Student: The binder covers a helical surface of a chemotaxis protein from the Pseudomonas syringae group, where greasy side chains lie among polar and charged ones.

The target sequence is: MMKSTCYDDEAAIRYRQFTDQIINEVSAILFSVRTLENRFSLISQSVAQTIETLSRHDQDLPALIARRDLRRFLTSLEALKDKVRLNLTLVIQSARASIRLTLQQLDELSGSENIAVDTQRQARLLECIAVLNRLDHELVNAAIT

The starting design, a 71-residue minibinder, is: MKEIEDKIELIKFLEKSDNPEEIIKFIKKIKKRQSKKSLFFKMLDIFIKLFKSFSNYPDEAKKIIIDFLKL

Folding the sequences together gives this model.
């Protein structure tokens, strides 16, 4: 089977490269979802500390104005966090669709001719779908609170 | 009023640049001109964190900062 066609070898290389890209993309999505709260908290805590410092000067009009402005900044930052959450949901949906299409194409090929299917990679792609489903759930639950 | 001039300079730079790394370098340059105890110095630190943490959303980060600076 190793020398049946040169095209089959090249197709296997492209399949491995494509599936590696997908697995790396899922890993990047996982990192992005799991770090979102920390990235937001890094900034929001700094703003909150600044508001607290200004609160010690209650009778100073410039300090009161600055506190209002910083609260507006926090509101805008929360809107950014929501936009990032929405974007990650869309990227998850796109990644799941790509994996499902790839698995469908592999199933069609296994029934016709060159059946050197890498079952380990197929299992990794199914695991990626399970990870993406969990992350989607986490993002939806965070948005409701 | 040196702080006001620095704010205007930062707004103008933010309106022209889309590169988070260039923007962070410019904010650090302006930060070196400020008193370490000033509110503006503290806010410049916060702006740097925003661009580092949300580098894929530079337009949103710029809008948040510009809107704040114009207040």
């Amino acid at each position: 089977m190793m020398k049946s066609t040169c095209y089959d070898d090249e197709a296997a290389i492209r399949y491995r490269q494509f599936t590696d890209q997908i697995i790396n993309e899922v890993s990047a999505i996982l990192f992005s979802v799991r770090t979102l709260e920390n990235r937001f908290s890094l900034i929001s805590q700094s703003v909150a500390q600044t508001i607290e410092t200004l609160s010690r000067h209650d009778q100073d009009l410039p300090a009161l104005i600055a506190r209002r402005d910083l609260r507006r900044f926090l509101t805008s930052l929360e809107a950014l966090k929501d936009k990032v959450r929405l974007n990650l949901t869309l990227v998850i949906q796109s990644a799941r669709a790509s994996i499902r299409l790839t698995l469908q194409q592999l199933d069609e090929l296994s029934g016709s001719e060159n059946i050197a299917v890498d079952t380990q990679r197929q299992a990794r792609l199914l695991e990626c779908i399970a990870v993406l489903n969990r992350l989607d759930h986490e993002l939806v639950n965070a948005a409701i609170t | 009023m040196k702080e006001i001039e620095d704010k205007i300079e930062l707004i103008k730079f933010l309106e022209k640049s889309d590169n988070p790394e260039e923007i962070i370098k410019f904010i650090k340059k302006i930060k070196k001109r400020q008193s370490k105890k000033s509110l503006f110095f503290k806010m410049l630190d916060i702006f740097i964190k925003l661009f580092k943490s949300f580098s894929n959303y530079p337009d949103e980060a710029k809008k948040i900062i510009i809107d704040f600076l114009k207040l």

How does it sit there?

Tutor: Its third and fourth helices and the loop between them cover a hydrophobic stretch that includes the target's I43, L70, F73 and L80, bordered by R39, D69 and K83. Every structure and binding outcome here comes from computation rather than experiment. Each mutant is compared with the parent sequence, meaning the best design so far.

Student: Take L to F at binder position 50, where the leucine in helix 3 rests against target I43. Is that predicted to improve on the parent sequence?

Tutor: No, it is a large step backward, with no reliable placement on the target. The aromatic ring is probably too bulky for this spot.

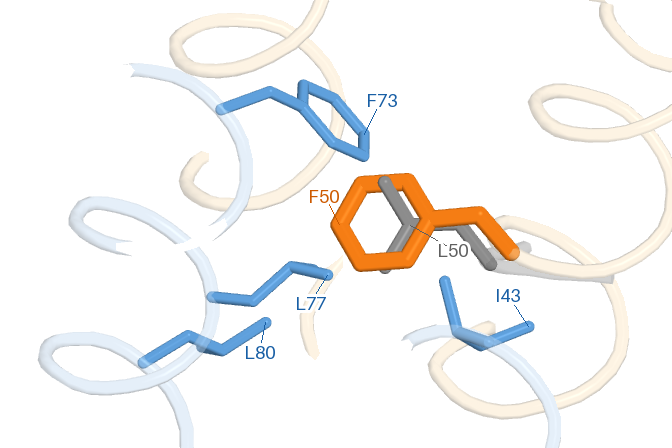
L to F at position 50 near target I43, F73, L77 and L80, with the old side chain gray, the new one orange and target residues blue. In every panel, a dashed line is a polar contact in that particular model; the text counts only contacts that most of the models share.

Student: Consider S to G at position 53 with F to R at 68. The serine touches target R39 and hydrogen-bonds to it through the backbone, while the phenylalanine contacts target D69, L70 and F73. What is the predicted verdict?

Tutor: Detrimental. Glycine keeps only the backbone bond. Arginine forms a salt bridge with D69 but leaves L70 and F73. Lost packing may outweigh the new charge pair, though either replacement could be responsible.

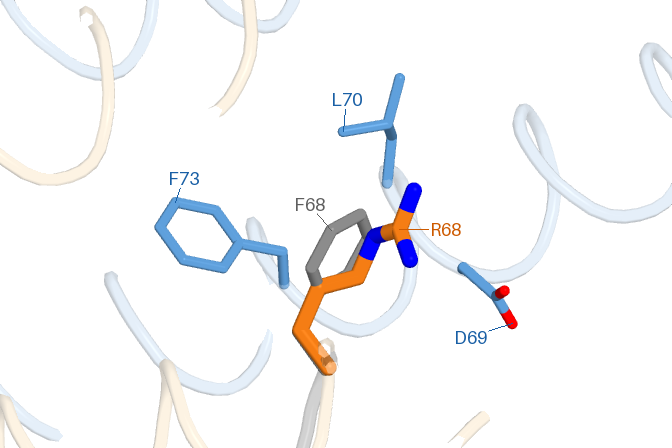
F to R at position 68, with target D69, L70 and F73.

Student: M43, in binder helix 3, leans on target L70. Is modelled binding enhanced by M to L at position 43?

Tutor: No, diminished. Leucine only grazes L70, suggesting that methionine's longer, flexible chain is better at reaching it.

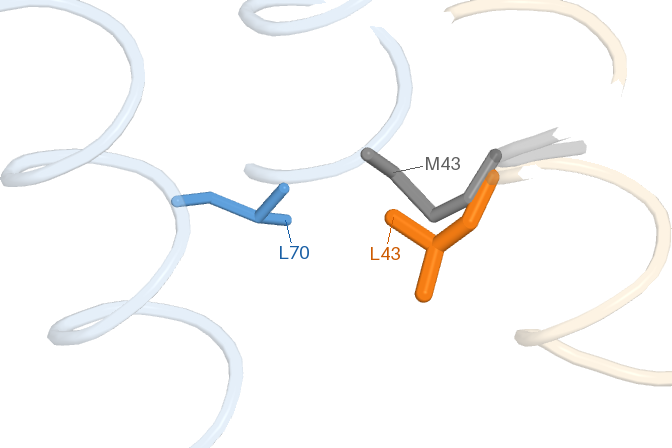
M to L at position 43, beside target L70.

Student: Now F to M at position 54, E to D at 60 and F to L at 68. Binder F54 contacts target L36, R39, F40, I43, L80 and V84; E60 touches L80 and salt-bridges to K83; F68 covers D69, L70 and F73. Do the predictions show an improvement?

Tutor: No, a major setback, and the binder docks differently. M54 now meets target L70, D60 meets T50, and L68 meets I43 and F73. Removing both rings may undo the original fit, but no single replacement can be blamed.

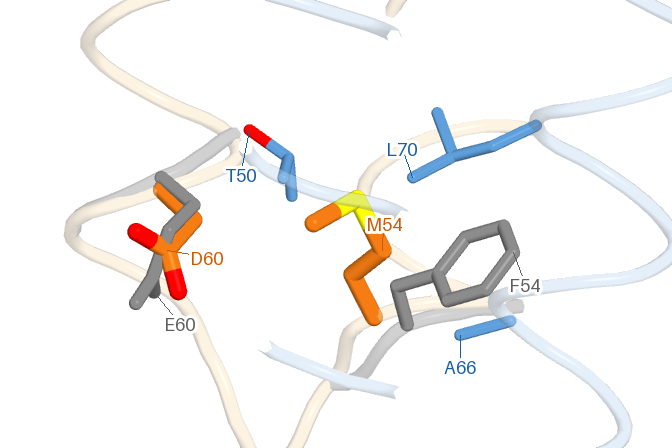
F to M at position 54 and E to D at 60, with the old binder laid onto the new pose near target T50, A66 and L70.

Student: Back to the leucine against target I43. What is the computed verdict on L to V at position 50?

Tutor: Beneficial, so this becomes the parent sequence. Valine still meets I43, although binder F54 loses touch with target R39. Given the phenylalanine result, a compact side chain seems to let the helix settle more comfortably.

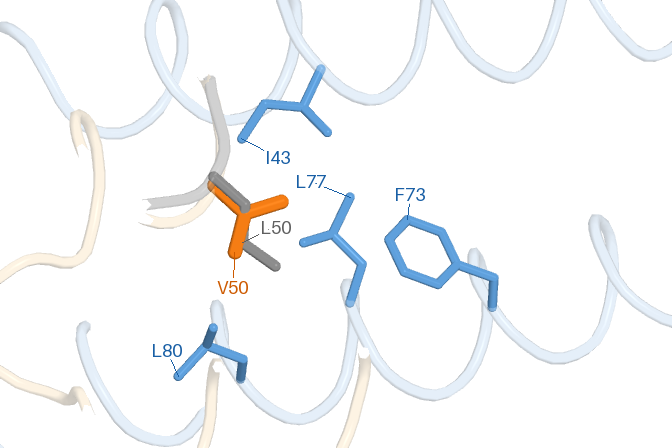
L to V at position 50, with target I43, F73, L77 and L80.

Student: Next, E to D at position 60 with I to K at 64, both in helix 4. The glutamate contacts target L80 and pairs with K83; the isoleucine lies against F73, S76 and L80. Is predicted binding enhanced?

Tutor: No, essentially unaltered, and the parent sequence stays. Aspartate keeps the salt bridge, while lysine touches target S76 and L77. Elsewhere, binder V50, F54 and I65 gain target L77, K81 and F73 respectively, while I46 loses F73 and F54 loses I43. These shifts may roughly cancel.

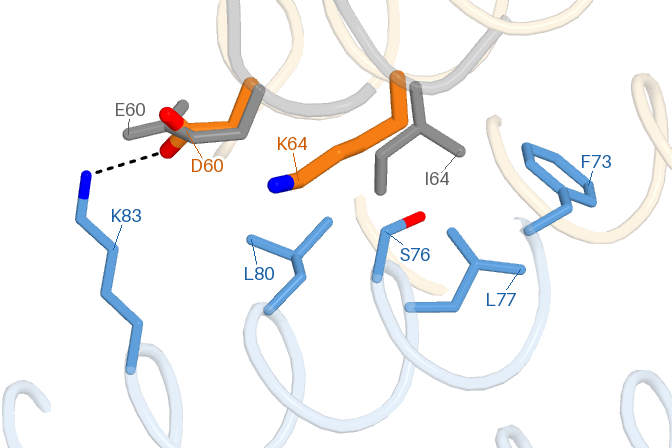
I to K at position 64 and E to D at 60, with target F73, S76, L77, L80 and K83.

Student: What about V to Q at position 50, next to target I43, with F to W at 68, over target D69, L70 and F73? Would that be expected to beat the parent sequence?

Tutor: No, it falls far behind, without a dependable docking arrangement. A polar amide in a greasy spot could explain that, as could an oversized ring.

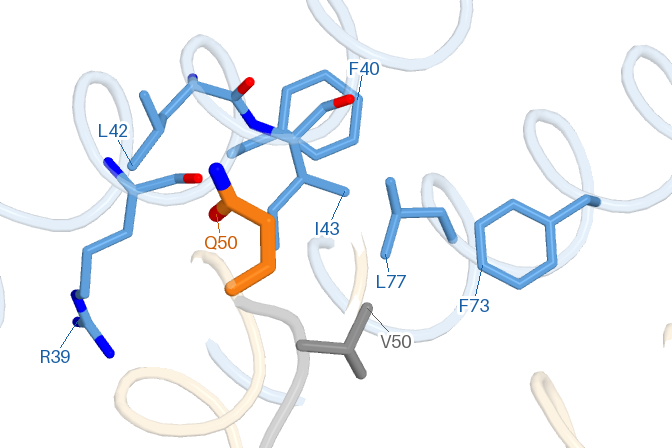
V to Q at position 50, laid onto the earlier design's pose near target F40, I43, F73 and L77.

Student: Take L to M at position 39, F to K at 54 and Y to F at 57. Binder L39 brushes target T50, L54 and A66; F54 contacts I43, L80 and V84; Y57 touches L80, V84 and N87, hydrogen-bonding to the last. The predicted verdict?

Tutor: Strongly detrimental, with no trustworthy complex. Phenylalanine lacks the hydroxyl to bond with N87, and lysine brings positive charge near target R39. Both are plausible causes, but neither is isolated.

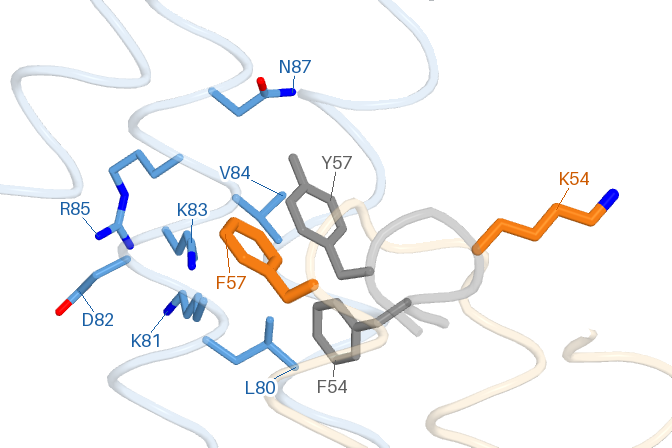
F to K at position 54 and Y to F at 57, laid onto the earlier design's pose near target L80, K83, V84 and N87.

Student: Now E to D at position 60 with L to Q at 71. The glutamate meets target L80 and K83, and the terminal leucine touches target D69. Does computed binding strengthen?

Tutor: Yes, and both replacements are carried forward. Aspartate retains L80 and the K83 salt bridge, and glutamine still touches D69. A polar chain end may suit that acidic neighbor, but the unchanged contacts do not explain the gain.

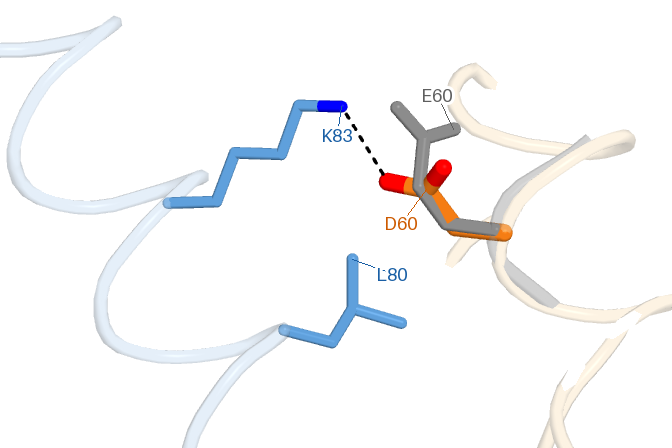
E to D at position 60, with target L80 and K83.

Student: Consider F to E at position 54, S to P at 55 and F to Y at 68. Binder F54 lies against target I43, L80 and V84, S55 has no lasting contact, and F68 covers target D69, L70 and F73. Is an improvement predicted?

Tutor: Yes, and this is the new parent sequence. Glutamate trades the ring's contacts for a salt bridge with target R39 and packing against F40. Proline stays clear of the target, and tyrosine keeps phenylalanine's partners. Binder M43 gains target F73, while S53 loses its backbone bond and close contact with R39. The charge pair or a stiffer loop may help, but the credit belongs to the set.

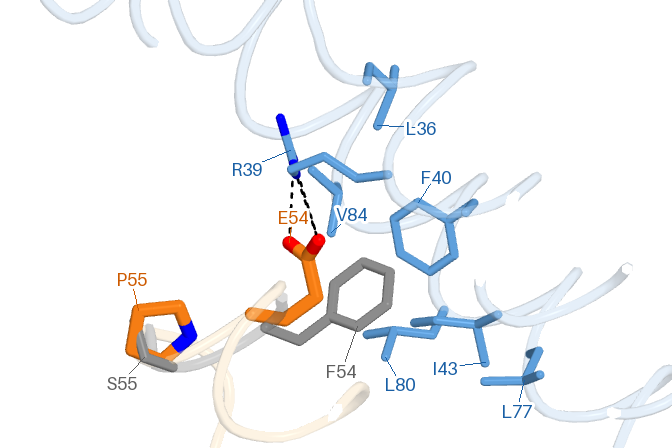
F to E at position 54 and S to P at 55, with target R39, F40, I43, L80 and V84.

Student: Next come K to N at position 42, E to D at 54 and I to R at 64. The lysine skims target T53, the glutamate engages R39 and F40, and the isoleucine meets F73, S76 and L80. What verdict do the predictions give?

Tutor: Highly detrimental, leaving the binder's position uncertain. Aspartate may be too short to reach R39, or arginine may fit poorly beside F73; their effects cannot be separated.

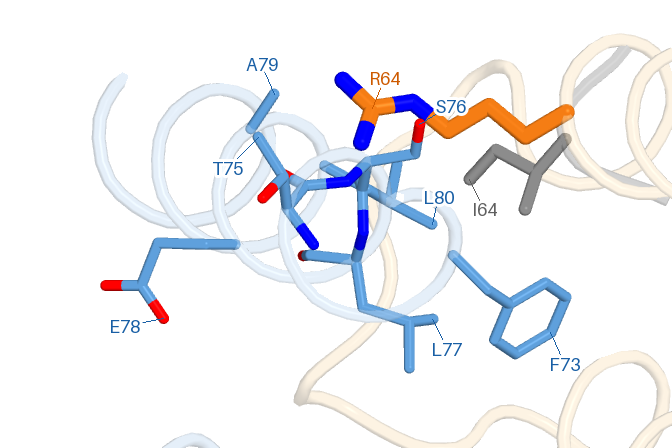
I to R at position 64, laid onto the earlier design's pose near target F73, S76, L77 and L80.

Student: Does I to E at position 64 alone, at that same contact with target F73, S76 and L80, enhance expected binding?

Tutor: No, it is sharply diminished, and no convincing complex emerges. Burying a carboxylate there is probably costly. Lysine, tolerated in an earlier paired mutant, has a longer hydrocarbon stem that may pack while its charge escapes.

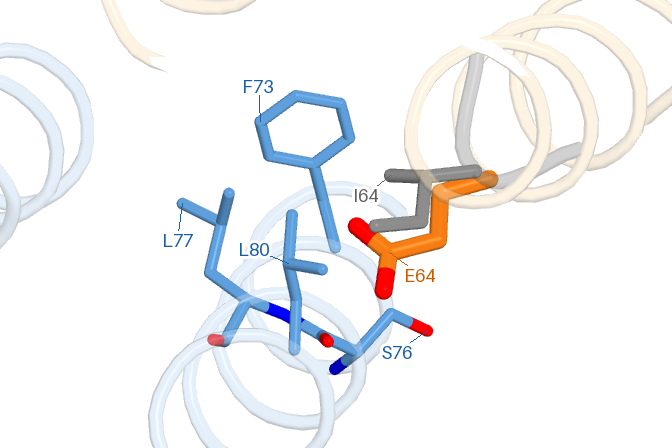
I to E at position 64, laid onto the earlier design's pose near target F73, S76, L77 and L80.

Student: And I to Y at position 64, swapping the same isoleucine for a ring? Is that modelled as an improvement?

Tutor: No, a big step backward. The binder shifts, with tyrosine meeting target L90, while binder I46 loses target F73 and Y57 loses L80. The ring likely cannot fit isoleucine's space.

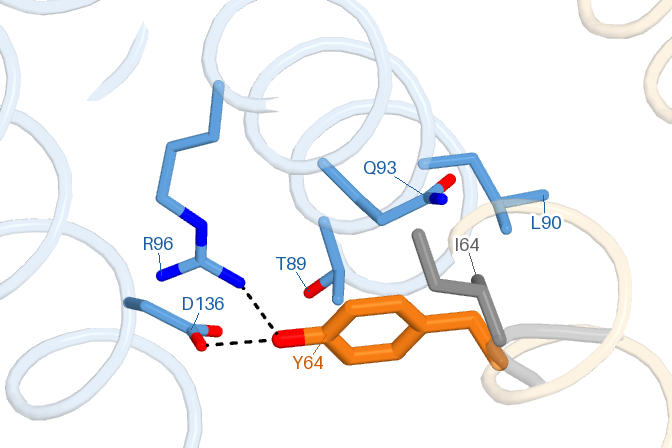
I to Y at position 64, with the old binder laid onto the new pose near target T89, L90 and Q93.

Student: Take S to Y at position 53 with Y to R at 68. The serine lightly touches target R39 and I43, and the tyrosine spans D69, L70 and F73. The computed verdict?

Tutor: Severely detrimental, with no credible placement. Tyrosine may crowd position 53, and arginine again removes the ring at 68. Both mutants with that arginine fare worse, though both also alter 53.

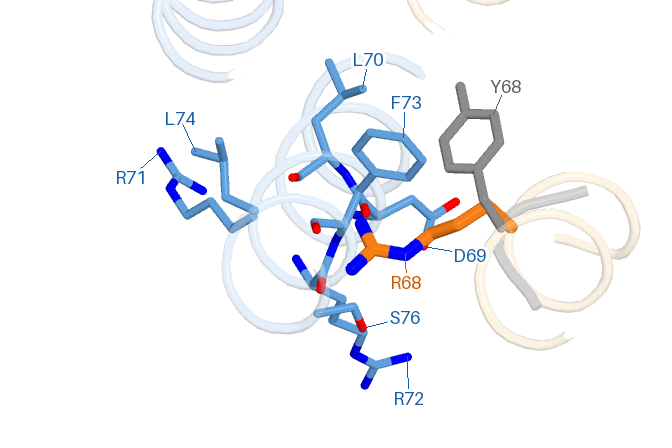
Y to R at position 68, laid onto the earlier design's pose near target D69, L70 and F73.

Student: Binder D60 touches target L80 and salt-bridges to K83. Is predicted binding enhanced by D to Q at position 60?

Tutor: No, diminished. Glutamine touches both but cannot form the salt bridge. Binder S53 regains its backbone bond to target R39 and E54 reaches V84, apparently without making up for the missing charge.

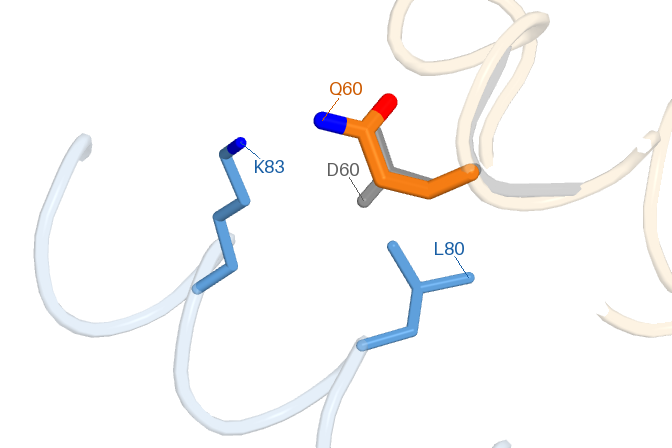
D to Q at position 60, with target L80 and K83.

Student: Consider L to F at position 39, I to M at 46 and F to Q at 47. Binder L39 brushes target T50, L54, A66 and L70; I46 contacts S46, V47 and F73; F47 also meets F73. Is this expected to improve on the parent sequence?

Tutor: No, it is far worse, and the binder finds no well-defined seat. Disturbed packing around target F73 is a reasonable guess, although the larger residue at 39 could contribute.

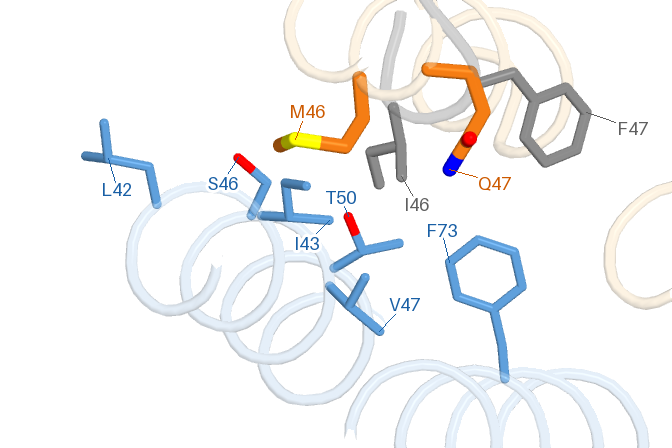
I to M at position 46 and F to Q at 47, laid onto the earlier design's pose near target S46, V47 and F73.

Student: Which design comes out best overall?

Tutor: The one carrying V50, E54, P55, D60, Y68 and Q71. It is predicted to bind far better than the starting design, with a confidently modelled interface.

Its sequence is: MKEIEDKIELIKFLEKSDNPEEIIKFIKKIKKRQSKKSLFFKMLDIFIKVFKSEPNYPDDAKKIIIDYLKQ

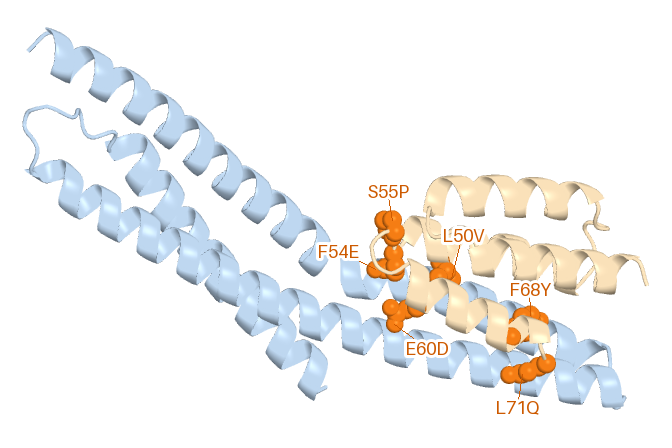
The whole final complex, with the target pale blue, the binder pale orange and side chains that differ from the start as orange spheres.

Student: So what does this target want from a binder?

Tutor: The predictions favor a closely fitted hydrophobic center. Binder M43, I46, F47, I64 and Y68 surround target F73, with long methionine and the ring at 68 also reaching L70, and compact V50 meeting I43.

Around it, they favor matching polar partners: an acid at binder position 60 for target K83 and, with less direct evidence, glutamate at 54 for R39. The best design also keeps hydrogen bonds from binder K49 to target S46 and from Y57 to N87.

They argue against large rings at 50 or 64, an acid at 64, leucine at 43 and a neutral amide at 60. More tentatively, they discourage giving up the aromatic contact at 68 for a salt bridge.